The binder covers a mostly helical surface of a YCII-related domain protein from unclassified Syntrophaceae, where charged side chains lie among nonpolar ones, along with nearby loop residues. The binder is an antibody Fv. All structures and binding outcomes here are computed, and none has been measured.

Target sequence: MVIITSRYTKPLEVIDSLLAEHRAFLAEHYRQSKFIVSGPQNPRVGGAILATVGIDEAREIMKKDPFTVHGAAEYSFIEFTPGSHDPRFACFLK

Starting design: VH: EVQLLESGGGLEQPGGSLRLSCVVSGFTVSSKEMNWVRQAPGKGLEWVAIIGDNGDRKYHADSVKGRFTISRDDSKNTLFLQMNNLRAEDTAVYYCTTRPDLSSSTGEDFWGQGTLVTVSS VL: DIVMTQSPLSLPVSPGEPASISCRSTQSLLQLELNLVDWYLQKPGQSPQLLIYLVSKRASGVPDRFSGSGSGTYFTLKISRVEAEDFGVYYCVQALSQEPTFGQGTKLEIK

Co-folded model of the target and the binder:
Amino acid sequence: MVIITSRYTKPLEVIDSLLAEHRAFLAEHYRQSKFIVSGPQNPRVGGAILATVGIDEAREIMKKDPFTVHGAAEYSFIEFTPGSHDPRFACFLK
Amino acid sequence: EVQLLESGGGLEQPGGSLRLSCVVSGFTVSSKEMNWVRQAPGKGLEWVAIIGDNGDRKYHADSVKGRFTISRDDSKNTLFLQMNNLRAEDTAVYYCTTRPDLSSSTGEDFWGQGTLVTVSS
Amino acid sequence: DIVMTQSPLSLPVSPGEPASISCRSTQSLLQLELNLVDWYLQKPGQSPQLLIYLVSKRASGVPDRFSGSGSGTYFTLKISRVEAEDFGVYYCVQALSQEPTFGQGTKLEIK
Repeated sequence: MVIITSRYTKPLEVIDSLLAEHRAFLAEHYRQSKFIVSGPQNPRVGGAILATVGIDEAREIMKKDPFTVHGAAEYSFIEFTPGSHDPRFACFLK
Repeated sequence: EVQLLESGGGLEQPGGSLRLSCVVSGFTVSSKEMNWVRQAPGKGLEWVAIIGDNGDRKYHADSVKGRFTISRDDSKNTLFLQMNNLRAEDTAVYYCTTRPDLSSSTGEDFWGQGTLVTVSS
Repeated sequence: DIVMTQSPLSLPVSPGEPASISCRSTQSLLQLELNLVDWYLQKPGQSPQLLIYLVSKRASGVPDRFSGSGSGTYFTLKISRVEAEDFGVYYCVQALSQEPTFGQGTKLEIK
């Protein structure tokens, strides 16, 4: 399982101009069951994604993100093995 | 040119087995999500199974879960549906298909011509 | 499961007339400001072909007489002037979940 975090490297106006494409990218990976949840950070300096895939696959996926394609964000990846979870979370674990 | 060519349909008895094949050309079978969709005679479309591009993510409709298994052979660029414990309600034309990518700027999908499976005593 | 209900199930139309087909879902298909509904046409003796994706986007090669609209739980496919090649069965399908579900189909037929 991978925690993906981003830092925006361009102004929020540029980020906002890419949101529609970014949301289509996110929607595709939700329906493939590769992403669990995502959202902007507080304060809004980047975003976060929780992914079900391994770190190598997560890196390949994020190359296709419109923010990456337009040079508007840089990503960091933390791979971890789920050790415990709320029972309602079991459907996301393999 | 893209082609999806299904085969392996035919007449079978209830409780029997069939293996459907879909030979893919024009793209690599591991580059897309691949699906089986069926259509009973005179009826609508029903999704049966999907395999993810990495091959680890396989999902089956509740109506076939435990009886049908989607798989692929990357060396032959071929998608499969193993159909066990067949029932009369499995009688349908089975289509091999792709799923349109939501992030794509072009709405492309590919469908085979279908292969007929008939289950009757 | 998300149930997709089409109306009408049969639509007799003369060539040159407009046609309208509706599709209703049991839950909202809105995710991230996208409505995740596709439309397919199956002509007699052929495999289904994609017409519209993401509610309103025309697939490659689809003429502009086809249009889609809707949001949330209610969606519409419109044909501004039906042509001879448009007859067949139309399906809506939800694209939100891993398990797609199709409407029952609407048969567009010569009046």

Numbering is sequential along each chain rather than by an antibody scheme. Binder residues are marked heavy or light, and unmarked residues belong to the target. Each candidate is made from, and compared with, the best design so far, called the baseline.

## Candidate 1

In this model, heavy Tyr59→Trp with light Ala95→Ser appears to leave the binder no better or worse at binding. The larger CDR-H2 ring rests against Ser33, which the tyrosine only grazes, and the CDR-L3 serine hydrogen-bonds to Arg31. These contacts bring no evident benefit, and neither change is kept.

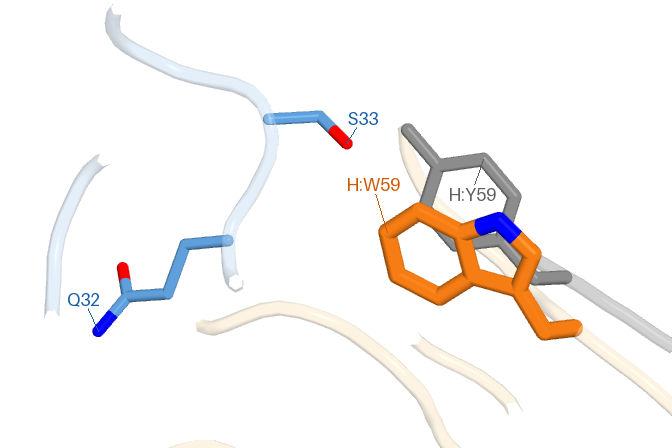
Heavy Tyr59→Trp near Gln32 and Ser33, with the old side chain gray, the new one orange and target residues blue. Here and below, any dashes link polar atoms that lie close in one sampled model; the text counts only contacts that most of the models share.

## Candidate 2

Introduced into this binder, light Val55→Asn is a large predicted improvement. Neither residue at this CDR-L2 position makes lasting contact with the target. Heavy Arg57 now lies against Ser33, but the contacts do not explain so large a gain. This becomes the baseline.

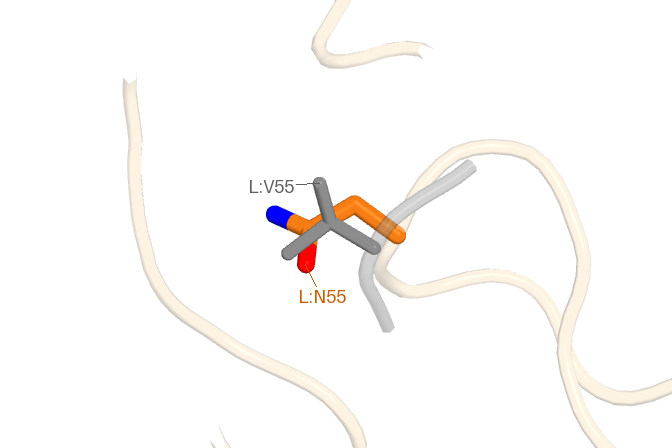
Light Val55→Asn, with no target residue close enough to draw.

## Candidate 3

Heavy Asp53→Val with heavy Ser103→Thr weakens predicted binding. The CDR-H3 threonine meets Phe25 as the serine does, but valine in CDR-H2 gives up the salt bridge to Lys34. That loss may outweigh the relief of removing a negative charge near Glu57, although neither change is tested alone. Both are discarded.

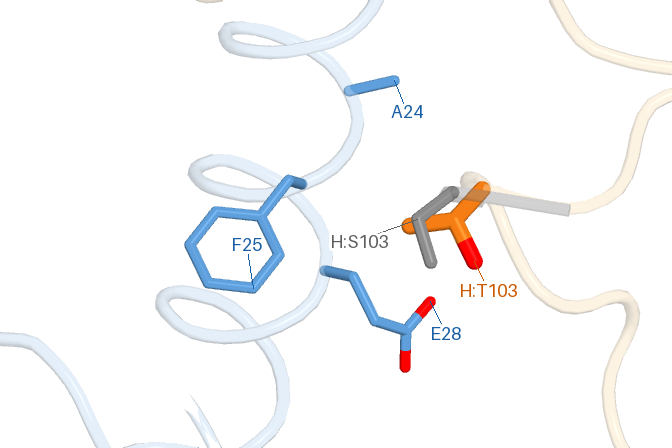
Heavy Ser103→Thr beside Ala24, Phe25 and Glu28.

## Candidate 4

With heavy Asp101→Ser and heavy Leu102→Gly in place, predicted binding falls sharply. The model cannot place this binder reliably. In the baseline, these CDR-H3 residues both touch Glu28, and the leucine also covers Ala27 and Arg31. Glycine removes that nonpolar bulk and may loosen the loop, a plausible cause of the decline. The baseline stands.

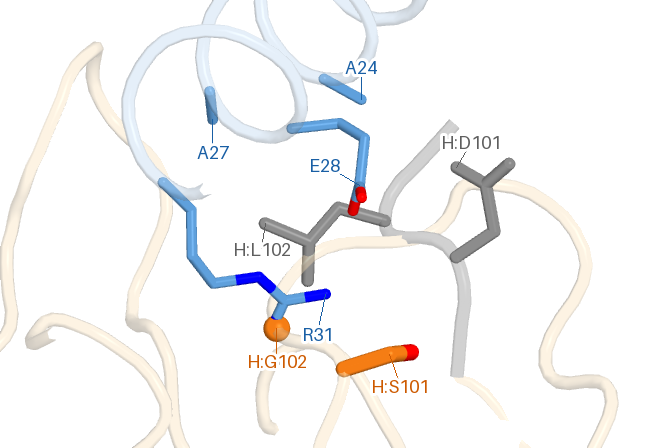
Heavy Leu102→Gly and Asp101→Ser, laid onto the earlier pose beside Ala24, Ala27, Glu28 and Arg31.

## Candidate 5

The expectation is that heavy Leu102→Ser with light Leu34→Val greatly weakens binding. The serine hydrogen-bonds to the backbone of Ala24 instead of spanning Ala27, Glu28 and Arg31. The shorter CDR-L1 valine keeps Arg23 but loses Ala24, and light Leu32 leaves Leu26 and Ala27. A small polar group seems a poor substitute for this packing, and the pair is dropped.

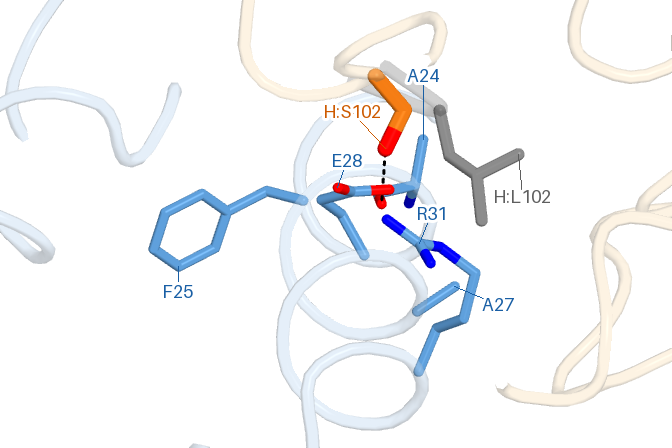
Heavy Leu102→Ser among Ala24, Phe25, Ala27, Glu28 and Arg31.

## Candidate 6

For light Leu32→Ala with light Leu34→Tyr, the forecast is much worse binding. No dependable placement emerges. Alanine is probably too short to replace a leucine that reaches Arg23, Leu26, Ala27 and Tyr30, while tyrosine may crowd the helix near Ala24. Their effects cannot be separated, and neither is retained.

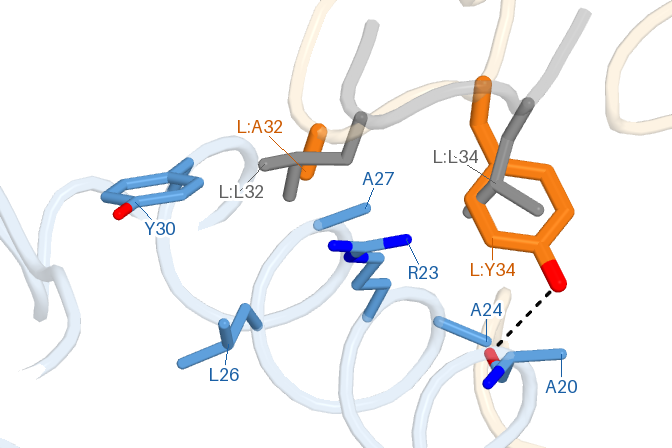
Light Leu34→Tyr and Leu32→Ala beside Ala20, Arg23, Ala24, Leu26, Ala27 and Tyr30.

## Candidate 7

Heavy Arg99→Thr with light Ala95→Ser appears, in this model, to leave the binder worse at binding. The CDR-H3 arginine lies along Arg31 despite their shared charge, whereas threonine scarcely reaches it. The backbone hydrogen bonds from heavy Pro100 and light Ala95 to Arg31 also disappear. Since the serine is tolerated in candidate 1, suspicion falls on the threonine. The baseline is unchanged.

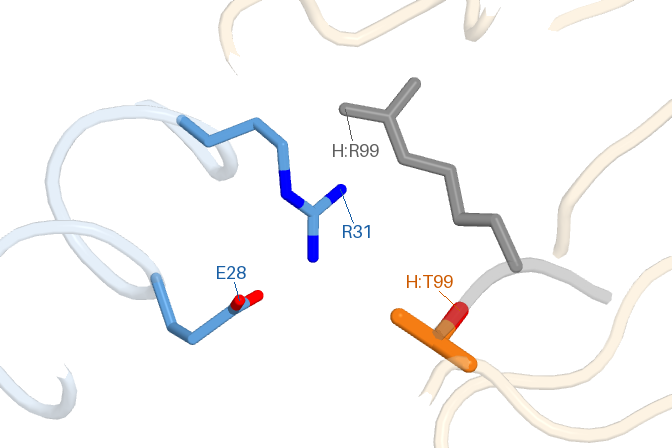
Heavy Arg99→Thr near Glu28 and Arg31.

## Candidate 8

On its own, heavy Asp101→Glu is predicted to be neutral for binding. The aspartate presses against the like-charged Glu28, while the longer glutamate only brushes Glu28 and Arg31. Reduced repulsion may offset reduced packing. The aspartate stays.

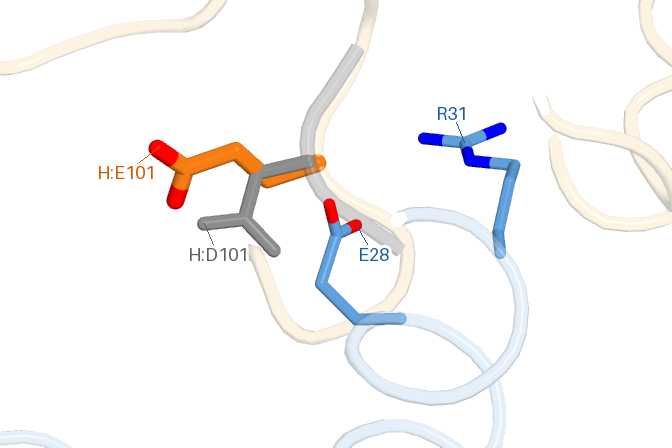
Heavy Asp101→Glu near Glu28 and Arg31.

## Candidate 9

Heavy Glu33→Lys with light Leu96→Phe has essentially no effect on predicted binding. The CDR-H1 charge reversal turns repulsion from Glu28 into a salt bridge, but heavy Asp53 loses its own bridge to Lys34, so the two may cancel. The CDR-L3 phenylalanine, like the leucine, hardly meets Arg31. Neither change goes forward.

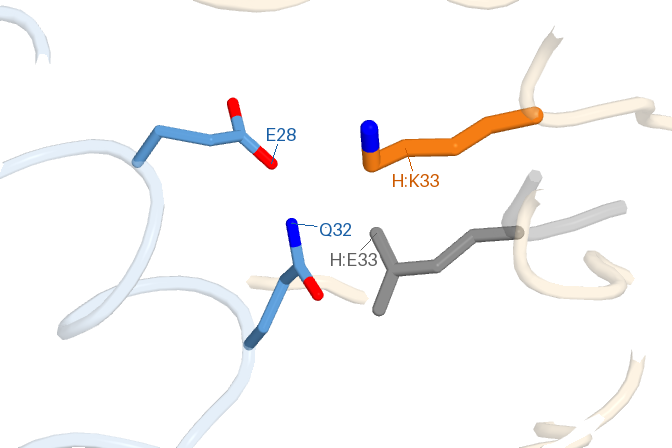
Heavy Glu33→Lys near Glu28 and Gln32.

## Candidate 10

With light Leu34→Phe in place, modelled binding falls. The ring adds Ala27 to the leucine's contacts with Arg23 and Ala24, yet light Leu32 loses Leu26 and heavy Pro100 loses its hydrogen bond to Arg31. The extra bulk seems to disturb the neighbouring fit, so leucine remains.

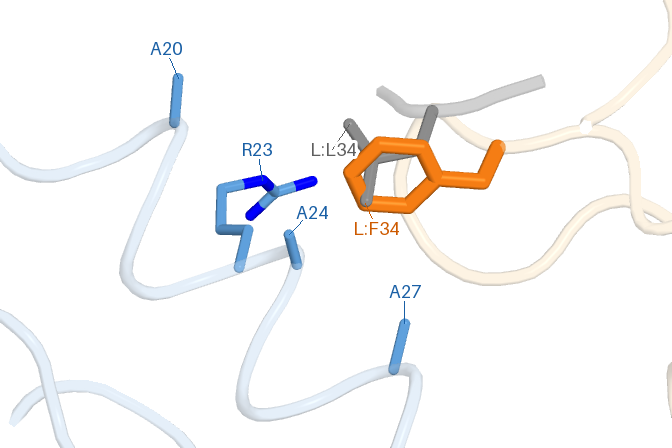
Light Leu34→Phe beside Ala20, Arg23, Ala24 and Ala27.

## Candidate 11

The estimate is that light Ser97→Arg with light Gln98→Arg strengthens binding. In CDR-L3, light Arg97 stays as marginal to Arg31 as the serine. Light Arg98, however, turns glancing contacts into packing against Arg31 and Gln32 and hydrogen-bonds to the Gln32 backbone. Arginine's reach and hydrogen-bond donors plausibly suit this end of the helix, though neither change is isolated. The pair enters the baseline.

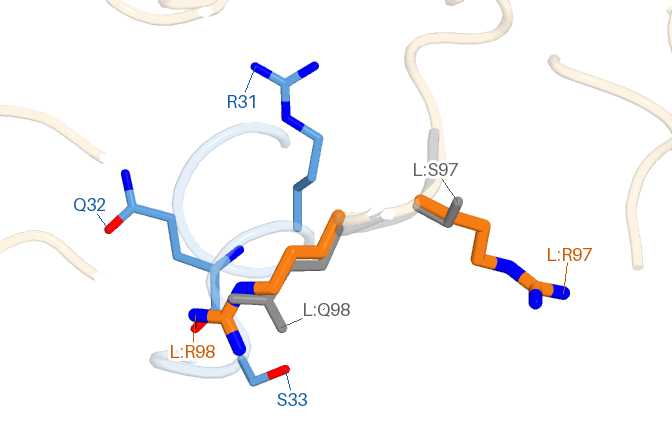
Light Gln98→Arg and Ser97→Arg near Arg31, Gln32 and Ser33.

## Candidate 12

For heavy Asp109→Asn with light Pro100→Met, the prediction is better binding. These CDR-H3 and CDR-L3 positions have no persistent target contact before or after. Elsewhere, heavy Arg57 settles against Ser33 and hydrogen-bonds to Thr52, and light Arg98 hydrogen-bonds to Ser33. Any benefit is presumably indirect, perhaps through loop shape. Both changes are carried forward.

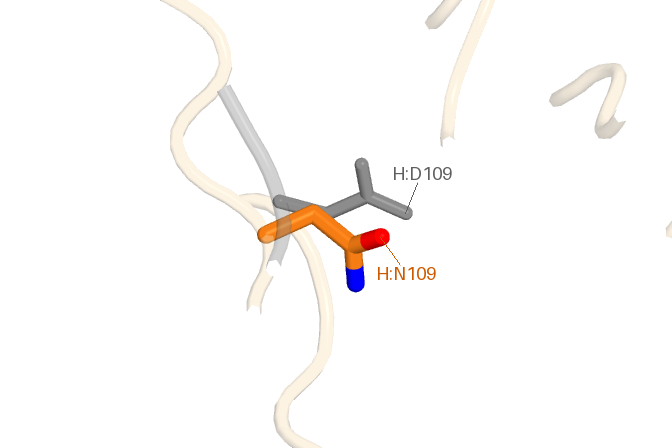
Heavy Asp109→Asn, with no target residue near enough to show.

## Candidate 13

In this model, heavy Asp53→Tyr with heavy Asp101→Arg leaves the binder worse at binding. Tyrosine trades the Lys34 salt bridge for packing on Gln32. Arginine touches Glu28 without forming a salt bridge and brings positive charge close to Lys64, exchanging one repulsion for another. Either change could be responsible, and both are set aside.

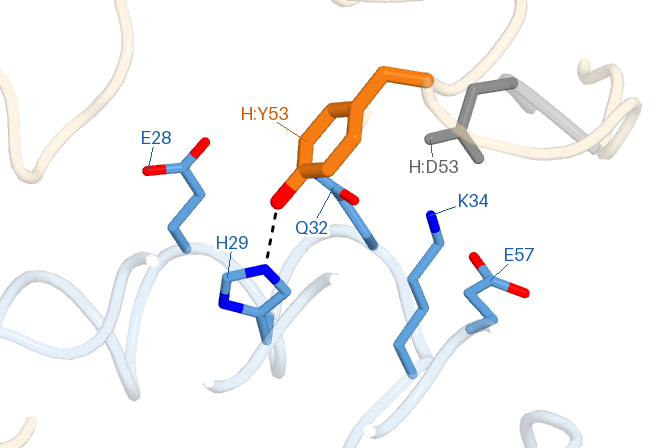
Heavy Asp53→Tyr near Glu28, His29, Gln32, Lys34 and Glu57.

## Candidate 14

Introduced together, light Glu33→Asp and light Leu34→Phe are a predicted setback. The shorter CDR-L1 acid preserves the salt bridge to Arg23, and the ring adds Ala20 to its contacts with Arg23 and Ala24. Phenylalanine alone is unfavourable in candidate 10, making it the likelier cause. The baseline holds.

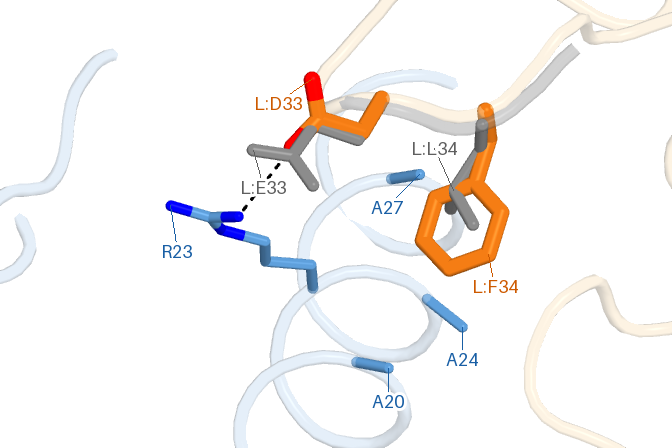
Light Leu34→Phe and Glu33→Asp beside Ala20, Arg23, Ala24 and Ala27.

## Candidate 15

Heavy Arg99→Tyr with heavy Ser103→Tyr greatly weakens computed binding. Heavy Tyr99 keeps the packing on Arg31 and adds a hydrogen bond, while heavy Tyr103 spreads beyond Phe25 to Ala24, Glu28, His29 and Lys64. Heavy Pro100 nevertheless loses its bond to Arg31, and heavy Arg57 leaves Ser33. The rings may push CDR-H3 out of position, and neither is kept.

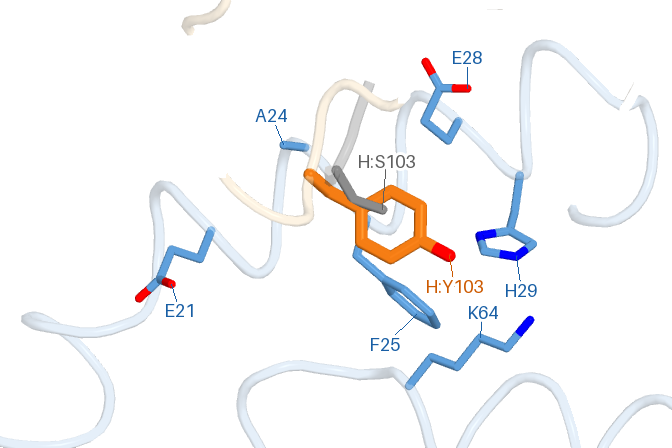
Heavy Ser103→Tyr among Glu21, Ala24, Phe25, Glu28, His29 and Lys64.

## Candidate 16

With heavy Asn54→Asp and light Gln31→Phe in place, predicted binding rises. The CDR-H2 position makes no sustained target contact in either form. In CDR-L1, phenylalanine lies against Ala27 and Tyr30, which glutamine only skims. An aromatic ring suits these largely nonpolar surfaces and may account for the gain, although it is not tested alone. This becomes the baseline.

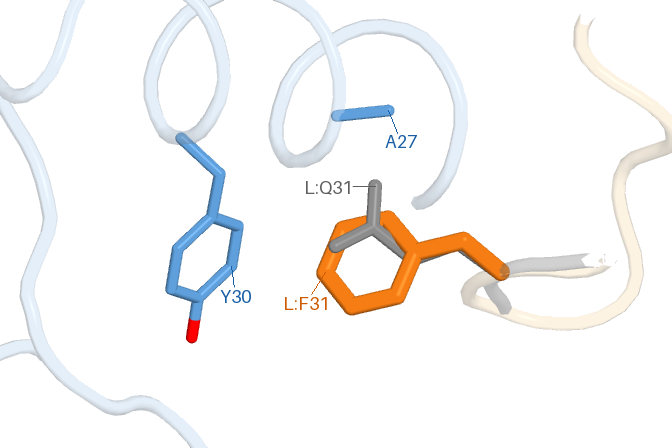
Light Gln31→Phe beside Ala27 and Tyr30.

## Candidate 17

The expectation is that heavy Arg57→Asn with light Arg98→Leu weakens binding. The short CDR-H2 asparagine forfeits hydrogen bonds to Thr52 and the backbone of Gln32 and Ser33. Leucine still touches Gln32 but has no side-chain donor for its backbone, and the heavy Pro100 bond to Arg31 also goes. Packing alone apparently cannot replace this polar network, and both arginines stay.

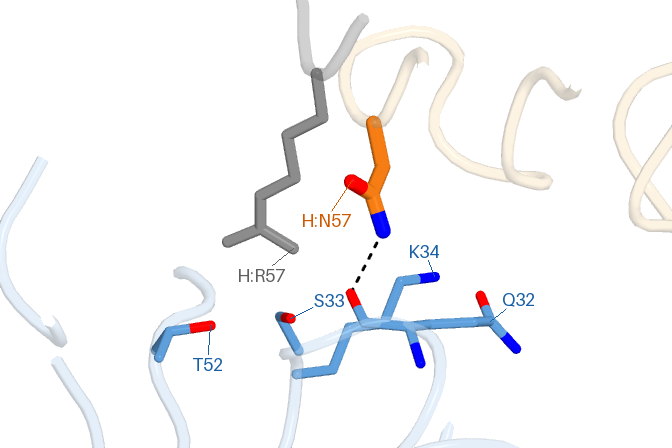
Heavy Arg57→Asn near Gln32, Ser33, Lys34 and Thr52.

## The resulting design

Candidate 16 is the best overall, with a confidently modelled interface and far better predicted binding than the starting design. It carries heavy Asn54→Asp and Asp109→Asn, and light Gln31→Phe, Val55→Asn, Ser97→Arg, Gln98→Arg and Pro100→Met.

Final design: VH: EVQLLESGGGLEQPGGSLRLSCVVSGFTVSSKEMNWVRQAPGKGLEWVAIIGDDGDRKYHADSVKGRFTISRDDSKNTLFLQMNNLRAEDTAVYYCTTRPDLSSSTGENFWGQGTLVTVSS VL: DIVMTQSPLSLPVSPGEPASISCRSTQSLLFLELNLVDWYLQKPGQSPQLLIYLNSKRASGVPDRFSGSGSGTYFTLKISRVEAEDFGVYYCVQALRREMTFGQGTKLEIK

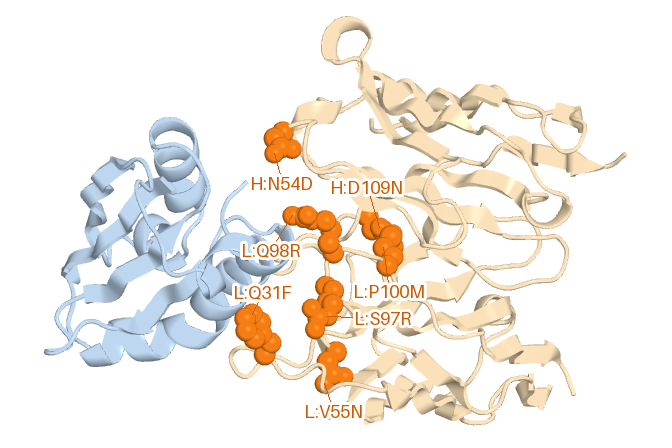
The final complex, with the target pale blue, the binder pale orange and side chains that differ from the start as orange spheres.

The predictions favour nonpolar cover along the helix from Arg23 to Arg31: leucines at heavy 102, light 32 and light 34, with phenylalanine at light 31 against Ala27 and Tyr30. Around this core, they favour acids at light 33 and heavy 53 for Arg23 and Lys34, and long hydrogen-bond donors at heavy 57 and light 98 for the backbone around Gln32. Away from direct contact, they favour asparagine at light 55, for reasons that remain unclear. Many of these preferences are inferred from paired changes.

The predictions argue against shrinking the central leucines, placing an aromatic ring at light 34, or putting tyrosines at both heavy 99 and 103. Arg31 appears best held by heavy Arg99 and the backbones of heavy Pro100 and light Ala95, since every candidate seen to lose the heavy Pro100 bond fares worse. Added contacts and apparent repairs of like-charge pairs bring no predicted gain when they come at the cost of this arrangement.